The target is a bacterial DUF4258 domain-containing protein: MTTQFTGMKIFSTTLARDREAMGDNITRWIHDNQQLEIVDKIVTQSSDKEFHCLTITLFYRERPRP

The starting binder is an antibody Fv: VH: QITLKESGPTLVKPTQTLTLTCTFSGFSLSTDLGIDSWIRQPPGKALEWLALIVQKDKKLNNPSLKSRLTVTKDTSKNQVVLTMTNMDPVDTATYYCARMDLAILEFYWGQGTLVTVSS VL: DIQMTQSPSSLSTSVGDRVTITCRASQGISDNLAWYQQKPGKAPKLLIYEASNLASGVASRFSGSGSGTDFTFTISSLQPEDVATYFCQQYFYAPFTFGQGTKLEIK

Computed backbone of the complex, before any changes:
């Protein structure tokens, strides 16, 4: 897959409560940056049983103009 | 104990192609996803981002250097490789590789290697 | 290209003092900003990512704030080991440019 991204945004959290807020934070960030098109994402989790780090990395580019 | 080590020539003549290798120790590239970058710093000047690679088909070069740069990741050798064509004296800098591990959000830099471009 | 302008270019202050360094982007970069520390002869070390998130293992006296074009990096109480040059970097839009740096010294 050839990537066409020009920037990236990272979201991460280790707390279950913060994971619910992460979804809202992602939605808000996308809403606030509507000039951007998300072209890919990577979701990663740590293997540490005591601490679960959830990271979402969004890859984006400028949205094409009409 | 995770470490990154840059290797390659330290003296390059103008117009030659530079190949730098970043070798990772203490983990395996085949199992640990990360964002791997090349950054350079000319003596006494600001850092300049060159390129990054996440996966074979997910990479990005600095637009100001266009087709001069090629970045590849070889998970079997635990290496990320930068190739930079048509070297010029203004490309003299310390070259660093750096990694962001995406699972645990840990950040690592190599010690850097000075590359001098001179006749 | 997005230019990152740091101020001040150098700063000399006392152990225990609060240190403030600013970084201004030539256009909006959301909060896609990192702060680095670089000691002489060493590679940079990431302190803060996404403008305000402290990187793992970084002392709590370091903090960052800001969004859009204006960003602030703060050391709440300067320690002797904090002598270094500090850089911001944006990664909102390639090329991912760095500021010129702020050299921090102790009086």
């Amino acid at each position: 897959m050839t990537t066409q991204f020009t920037g990236m945004k990272i979201f991460s959290t280790t707390l279950a409560r913060d994971r619910e807020a992460m979804g809202d934070n992602i939605t808000r960030w996308i809403h606030d940056n509507q000039q951007l098109e998300i072209v890919d994402k990577i979701v990663t989790q740590s293997s540490d049983k005591e601490f679960h780090c959830l990271t979402i990395t969004l890859f984006y580019r400028e949205r094409p103009r009409p | 104990q995770i470490t990154l080590k840059e290797s390659g020539p330290t003296l390059v003549k103008p117009t030659q192609t530079l190949t730098l290798t970043c070798t990772f120790s203490g983990f395996s590239l085949s199992t640990d996803l990360g964002i791997d970058s090349w950054i350079r710093q000319p003596p006494g000047k600001a850092l300049e981002w060159l390129a990054l690679i996440v996966q074979k088909d997910k990479k990005l070069n600095n637009p100001s250097l266009k087709s001069r740069l090629t970045v590849t990741k070889d998970t079997s050798k635990n290496q990320v490789v930068l190739t930079m064509t048509n070297m010029d004296p203004v490309d003299t800098a310390t070259y660093y590789c750096a990694r962001m591990d995406l699972a645990i959000l840990e950040f690592y830099w190599g010690q850097g290697t000075l590359v001098t471009v001179s006749s | 290209d997005i230019q990152m302008t740091q101020s001040p270019s150098s700063l000399s202050t006392s152990v225990g003092d609060r240190v403030t360094i600013t970084c201004r982007a030539s256009q909006g970069i959301s909060d896609n900003l990192a702060w680095y520390q670089q000691k002489p002869g060493k590679a940079p070390k990431l302190l803060i990512y996404e403008a305000s998130n402290l990187a793992s293992g970084v002392a709590s006296r370091f903090s960052g704030s800001g969004s859009g074009t204006d960003f602030t990096f703060t050391i709440s109480s300067l320690q002797p080991e904090d002598v270094a040059t500090y850089f911001c970097q944006q990664y909102f839009y390639a090329p991912f440019t760095f500021g010129q740096g702020t050299k921090l010294e102790i009086k």

The site lies mostly on the target's β-strands. The heavy chain covers nonpolar target residues Phe5, Ile10, Ile42 and Phe59 and reaches Thr44, while the light chain meets the target's Thr6 through Ile10, Tyr60 and Glu62. Residues are numbered sequentially along each chain, not by an antibody scheme. All structures and binding outcomes here are computed, and none has been measured.

## Variant 1: CDR-H2

According to the prediction, changing heavy-chain Leu60 to Phe makes binding worse than in the starting design. Leucine rests against target Phe5 and Thr6, whereas the new ring only grazes Phe5. Nearby heavy-chain Lys58 also loses its packing against target Phe5 and Phe59, suggesting that the extra bulk unsettles the loop.

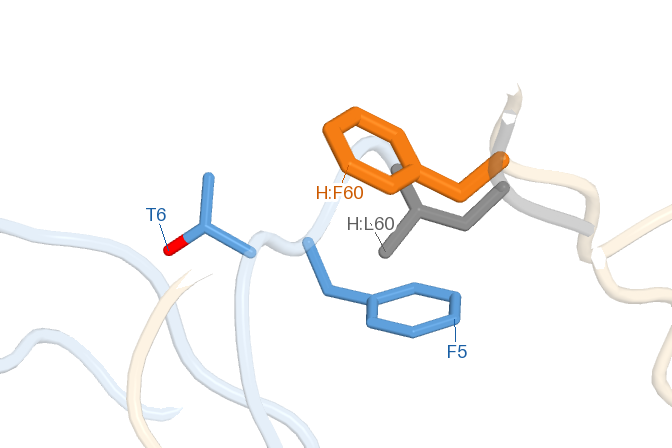
Heavy-chain Leu60 to Phe beside target Phe5 and Thr6, with the old side chain gray, the new one orange and the target's residues blue. Only one of the repeated predictions is pictured each time, with dashes for its possible hydrogen bonds; the text goes by what most predictions agree on, which may be fewer bonds.

## Variant 2: CDR-H3, L1 and L3

The variant with heavy-chain Met100 to Gly, light-chain Asn32 to Asp and light-chain Phe92 to Leu looks, in the model, like a worse binder than the start. Glycine gives up target Ile10, and leucine keeps target Tyr60 but misses Leu36. Aspartate trades hydrogen bonds to target Met8 and Tyr60 for a salt bridge with Lys9, apparently too little compensation.

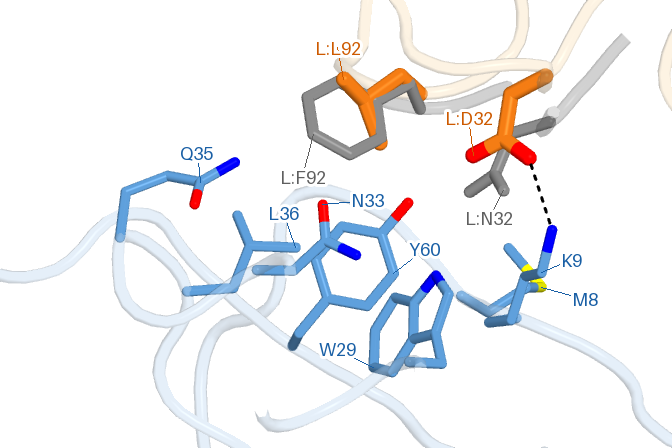
Light-chain Phe92 to Leu and Asn32 to Asp, near target Met8, Lys9, Leu36 and Tyr60.

## Variant 3: CDR-H2, H3 and L3

The forecast for heavy-chain Lys59 to Tyr, heavy-chain Ala103 to Ser and light-chain Phe92 to Lys: likely worse binding than the start. Both heavy-chain positions remain marginal to the interface. The new lysine hydrogen-bonds to target Asn33 but lacks the ring's packing against Leu36 and Tyr60, a plausible source of the loss.

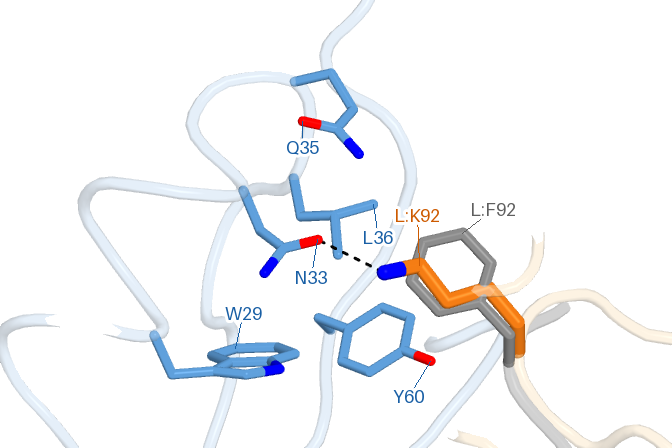
Light-chain Phe92 to Lys, near target Asn33, Leu36 and Tyr60.

## Variant 4: CDR-H3 and L3

With heavy-chain Leu102 to His and light-chain Tyr93 to Lys, the variant is a stronger predicted binder than the start and becomes the best design so far. Histidine keeps leucine's contacts with target Ile42 and Thr44, extends across Thr55, Ile56 and Thr57, and adds side-chain hydrogen bonds to Thr44 and Thr57. A flat ring that both donates and accepts hydrogen bonds seems well suited to this threonine-rich surface. Lysine, meanwhile, replaces a hydrogen bond to target Glu62 with a salt bridge. Either change could contribute.

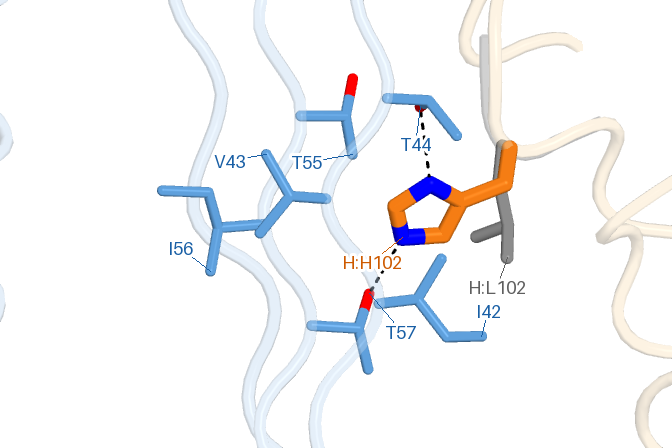
Heavy-chain Leu102 to His, with target Ile42, Thr44, Thr55 and Thr57.

## Variant 5: CDR-H3 and L3

The binder is altered by heavy-chain Met100 to Leu, heavy-chain His102 to Leu and light-chain Lys93 to Tyr. Its predicted grip is looser than that of the best design so far. The two reversions remove histidine's hydrogen bonds to the target threonines and the salt bridge to target Glu62. Heavy-chain Leu100 also scarcely reaches target Ile10, which the longer methionine covers.

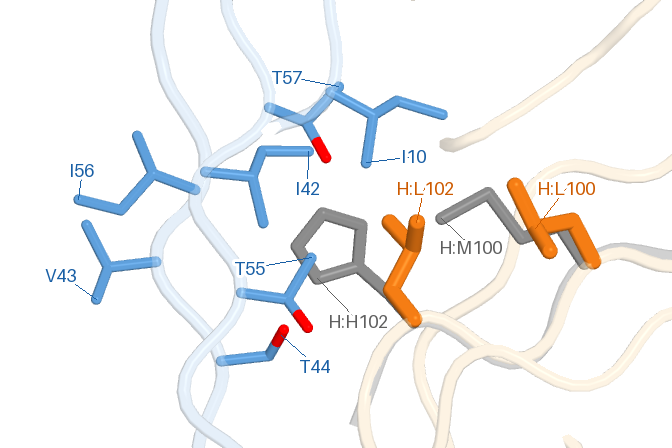
Heavy-chain His102 to Leu and Met100 to Leu, with target Ile10, Thr44 and Thr57.

## Variant 6: CDR-L1

With light-chain Asp31 to Ser, computed binding improves on the best design so far, and the change is kept. The salt bridge with target Lys9 becomes a hydrogen bond, and light-chain Asn32 gains its own bond to that lysine. Neutral partners may serve better because they cost less to strip of water, and light-chain Glu50 already offers a countercharge.

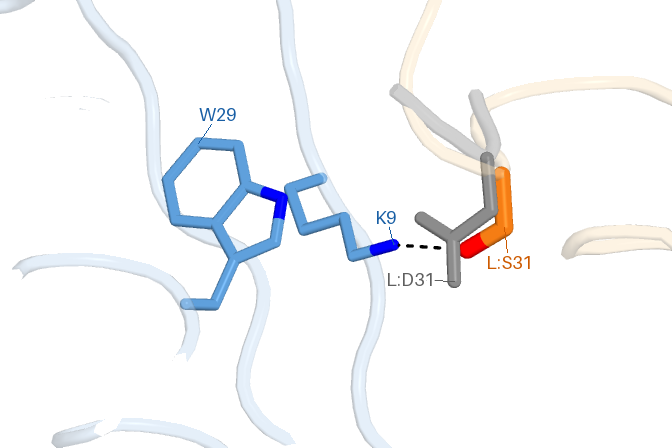
Light-chain Asp31 to Ser, beside target Lys9 and Trp29.

## Variant 7: CDR-H3 and L1

According to the prediction, the variant with heavy-chain His102 to Gln and light-chain Ser31 to Ala binds worse than the best design so far. Glutamine still hydrogen-bonds to target Thr57, but loses the side-chain bond to Thr44 and most of the ring's packing. Alanine has no hydroxyl to offer target Lys9, so both changes may cost something.

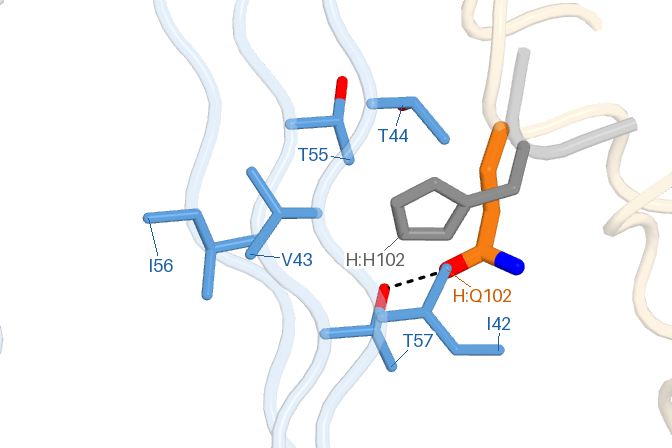
Heavy-chain His102 to Gln, with target Ile42, Thr44 and Thr57.

## Variant 8: CDR-H1

The heavy-chain Ile35 to Leu variant looks, by computation, neither better nor worse than the best design so far. Leucine retains target Phe59 and also reaches Met8, but the added contact brings no evident benefit, and the change is set aside.

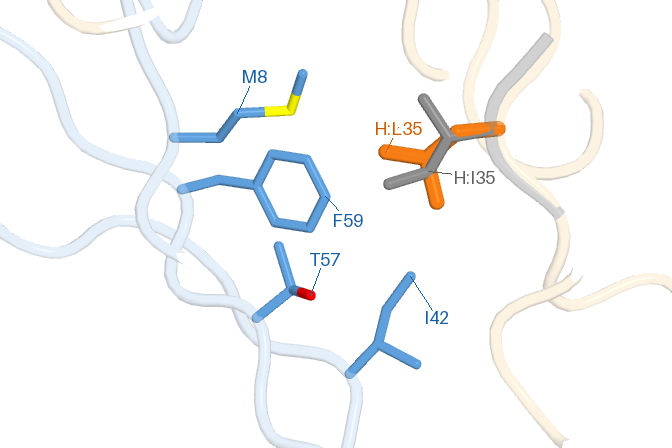
Heavy-chain Ile35 to Leu, near target Met8 and Phe59.

## Variant 9: CDR-H1 and H2

The forecast for heavy-chain Leu33 to Ile, Ile35 to Leu and Lys58 to Leu: likely better binding than the best design so far. All three are carried forward. Heavy-chain Leu58 gives up a salt bridge with target Asp40 but lies against Phe5, Asp40 and Phe59, while neighbouring heavy-chain Asp57 engages target Met1 and Thr3.

Heavy-chain Ile33 still meets target Ile42, and heavy-chain Leu35 repeats the contacts that made no difference alone. Nonpolar packing by Leu58 is therefore a reasonable explanation, though no variant isolates it.

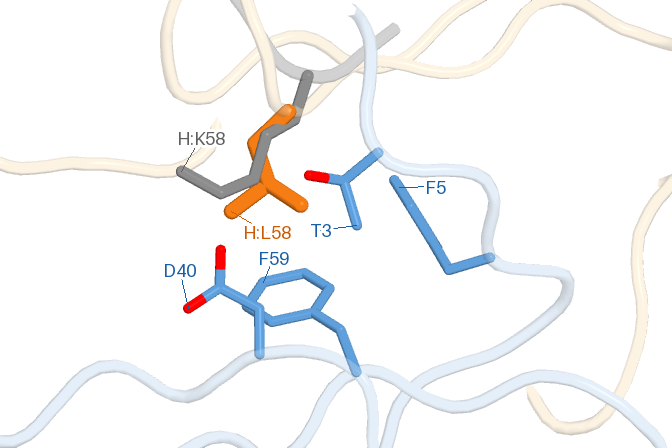
Heavy-chain Lys58 to Leu, among target Thr3, Phe5, Asp40 and Phe59.

## Variant 10: CDR-H3 and L3

With heavy-chain His102 to Leu, light-chain Phe92 to Leu and light-chain Ala94 to Asn, the variant is a far weaker predicted binder than the best design so far. Two patches suffer together: the target threonines lose histidine's packing and side-chain bonds, and target Leu36 loses the phenyl ring. Asparagine keeps the backbone bond to target Thr6 and adds contact there.

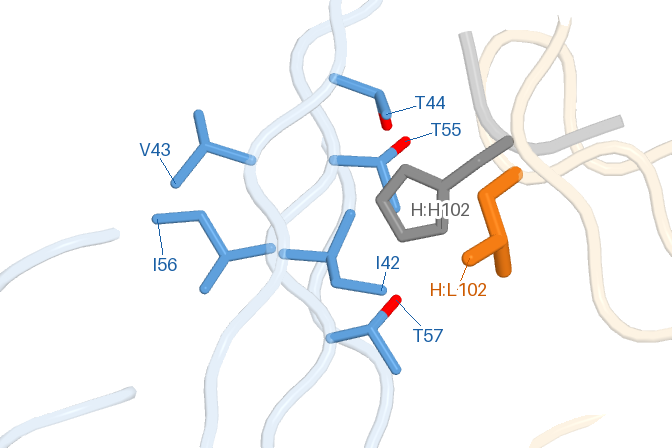
Heavy-chain His102 to Leu, with target Ile42, Thr44, Thr55 and Thr57.

## Variant 11: CDR-L3

The binder is altered by light-chain Lys93 to Leu. Its modelled grip stays about level with the best design so far, and lysine remains. Leucine rests against target Thr6 and Glu62 without forming a salt bridge, which suggests that packing can stand in for the charge pair.

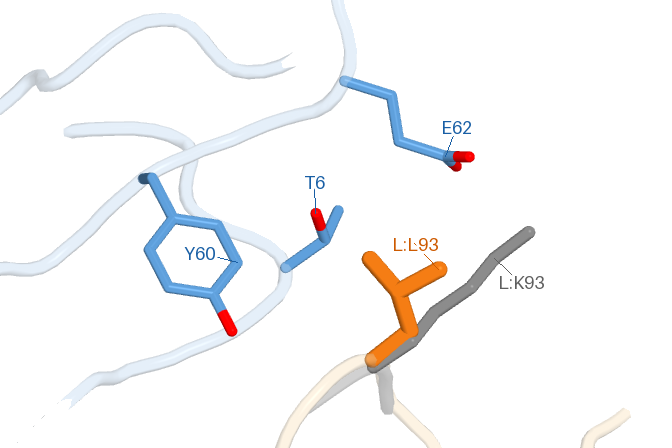
Light-chain Lys93 to Leu, near target Thr6, Tyr60 and Glu62.

## Variant 12: CDR-H2 and H3

Under heavy-chain Lys59 to Phe and Ile104 to His, predicted binding is roughly preserved, and neither change is kept. Phenylalanine settles against target Thr2 and histidine against target Ser46, where the old side chains make only glancing contact. These peripheral positions seem to offer little.

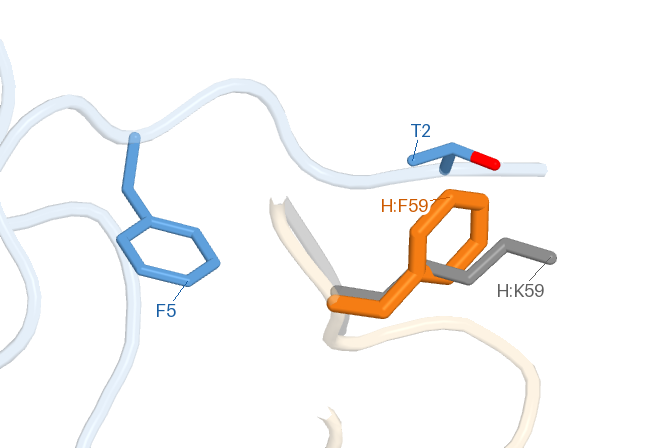
Heavy-chain Lys59 to Phe, beside target Thr2 and Phe5.

## Variant 13: CDR-H2 and L3

According to the prediction, the variant with heavy-chain Lys59 to Ser, light-chain Lys93 to Ser and light-chain Phe96 to Asn binds worse than the best design so far. The heavy-chain position stays peripheral, but light-chain Ser93 lets go of target Glu62 and light-chain Asn96 leaves target Gly7 uncovered. Since variant 11 does without the salt bridge, lost packing is the likelier cause.

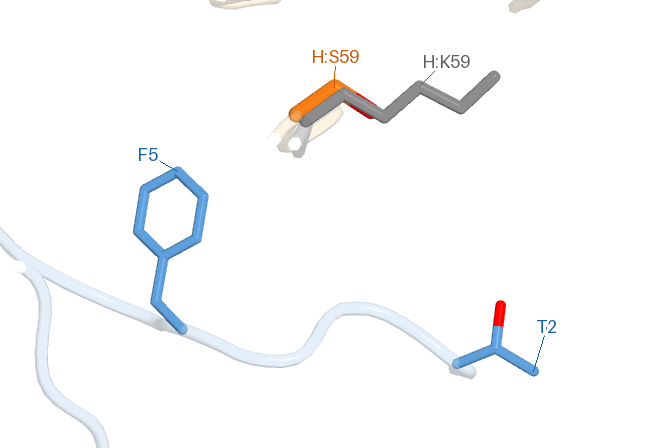
Heavy-chain Lys59 to Ser, beside target Thr2 and Phe5.

## Variant 14: Framework and CDR-L3

The variant with light-chain Tyr49 to Gly and Phe92 to Leu looks, in the model, like a far worse binder than the best design so far. Although a framework residue, the tyrosine covers target Ile10 and hydrogen-bonds to Ser12, and glycine does neither. Leucine again misses target Leu36, and light-chain hydrogen bonds to target Trp29 and Lys9 also disappear.

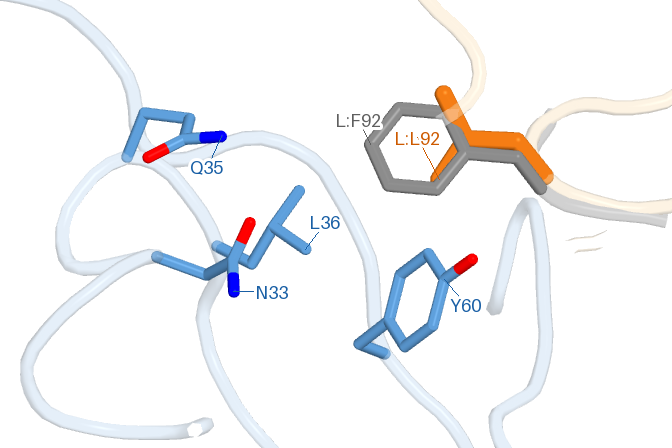
Light-chain Phe92 to Leu, near target Leu36 and Tyr60.

## Variant 15: CDR-H2 and L3

The forecast for heavy-chain Asp57 to Ile with light-chain Phe92 to Leu: likely much worse binding than the best design so far. Isoleucine loses every hold on target Met1 and Thr3, even the backbone bonds, suggesting that the target's N-terminal segment no longer sits against this residue. Leucine keeps only its backbone bond to target Tyr60.

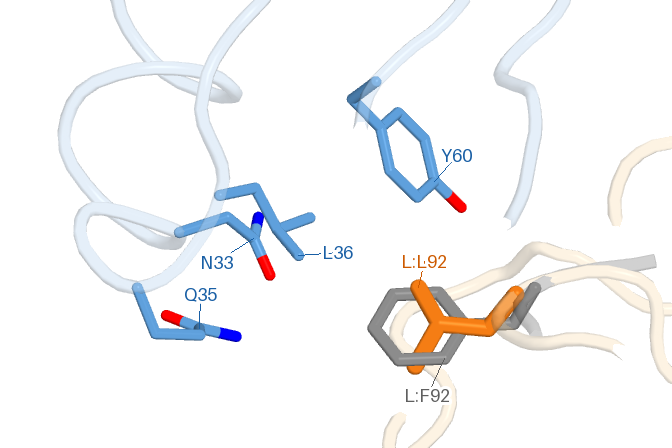
Light-chain Phe92 to Leu, with target Asn33, Gln35, Leu36 and Tyr60.

## Variant 16: CDR-H2

The heavy-chain Leu60 to Ala variant is about equal in predicted binding to the best design so far, which keeps its leucine. Alanine still touches target Phe5, and heavy-chain Val54 and Lys59 pick up nearby contacts. A small side chain appears sufficient here.

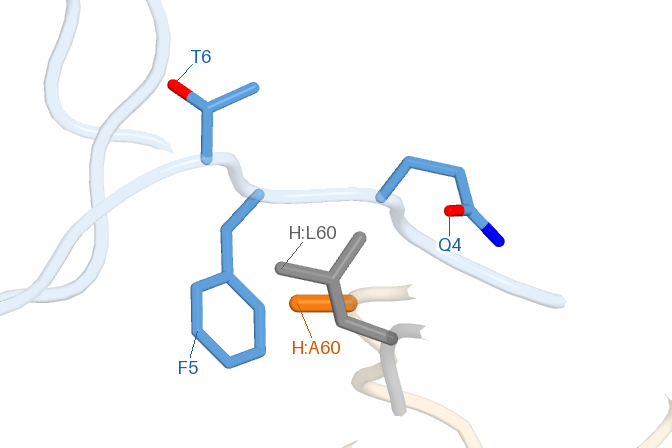
Heavy-chain Leu60 to Ala, beside target Gln4, Phe5 and Thr6.

## Variant 17: CDR-H2 and L2

The binder is altered by heavy-chain Leu60 to Trp and light-chain Asn53 to Thr. Its expected grip loosens relative to the best design so far. Tryptophan meets target Phe5, but heavy-chain Leu52 loses that contact, and threonine gives up a faint touch on target Ser12. Crowding by the large ring would agree with variant 1, though the two changes are not separated.

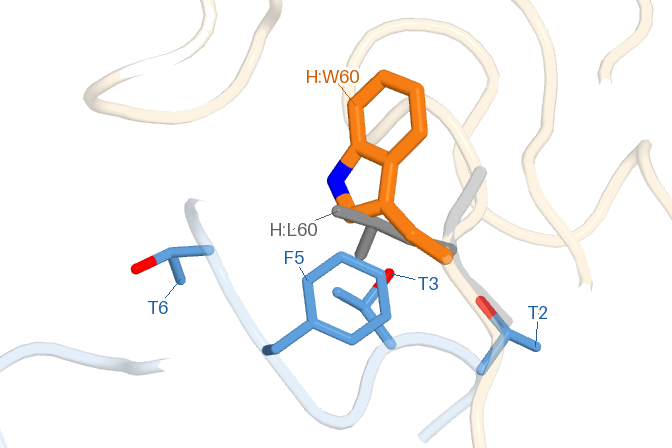
Heavy-chain Leu60 to Trp, near target Thr3, Phe5 and Thr6.

## What the predictions favor

The best design overall is variant 9, predicted to bind far better than the start, with a confidently modelled interface. It carries heavy-chain Ile33, Leu35, Leu58 and His102 and light-chain Ser31 and Lys93.

Its sequence is: VH: QITLKESGPTLVKPTQTLTLTCTFSGFSLSTDIGLDSWIRQPPGKALEWLALIVQKDLKLNNPSLKSRLTVTKDTSKNQVVLTMTNMDPVDTATYYCARMDHAILEFYWGQGTLVTVSS VL: DIQMTQSPSSLSTSVGDRVTITCRASQGISSNLAWYQQKPGKAPKLLIYEASNLASGVASRFSGSGSGTDFTFTISSLQPEDVATYFCQQYFKAPFTFGQGTKLEIK

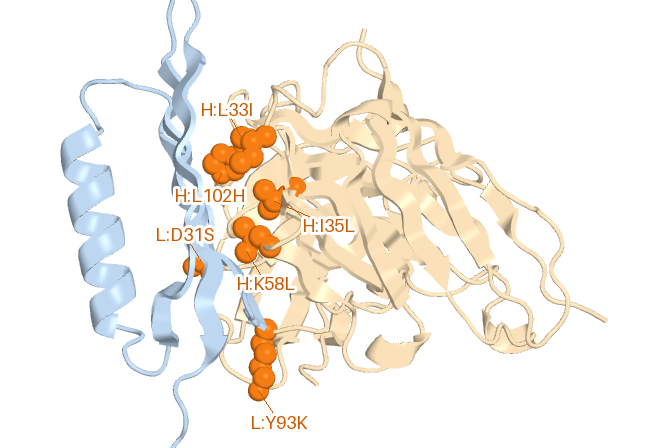
The final complex, with the target pale blue, the binder pale orange and side chains that differ from the start as orange spheres.

The predictions favor a polar ring at heavy-chain 102 for the target's threonines and an aromatic ring at light-chain 92 spanning target Leu36 and Tyr60. Every variant replacing that histidine or phenylalanine fares worse, although always alongside other changes. They also favor a small, neutral hydrogen-bonding residue at light-chain 31, facing target Lys9.

Combined changes further support an aliphatic side chain at heavy-chain 58 against target Phe5 and Phe59. They likewise argue for keeping heavy-chain Asp57 by the target's N-terminus, heavy-chain Met100 and light-chain Tyr49 over target Ile10, and light-chain Phe96 over target Gly7. Light-chain 93 accepts either lysine or leucine.

The changes to avoid are bulky aromatics at heavy-chain 60 and substitutions that strip away existing ring packing. On this surface, close fit and well-placed hydrogen bonds appear to matter more to predicted binding than additional salt bridges.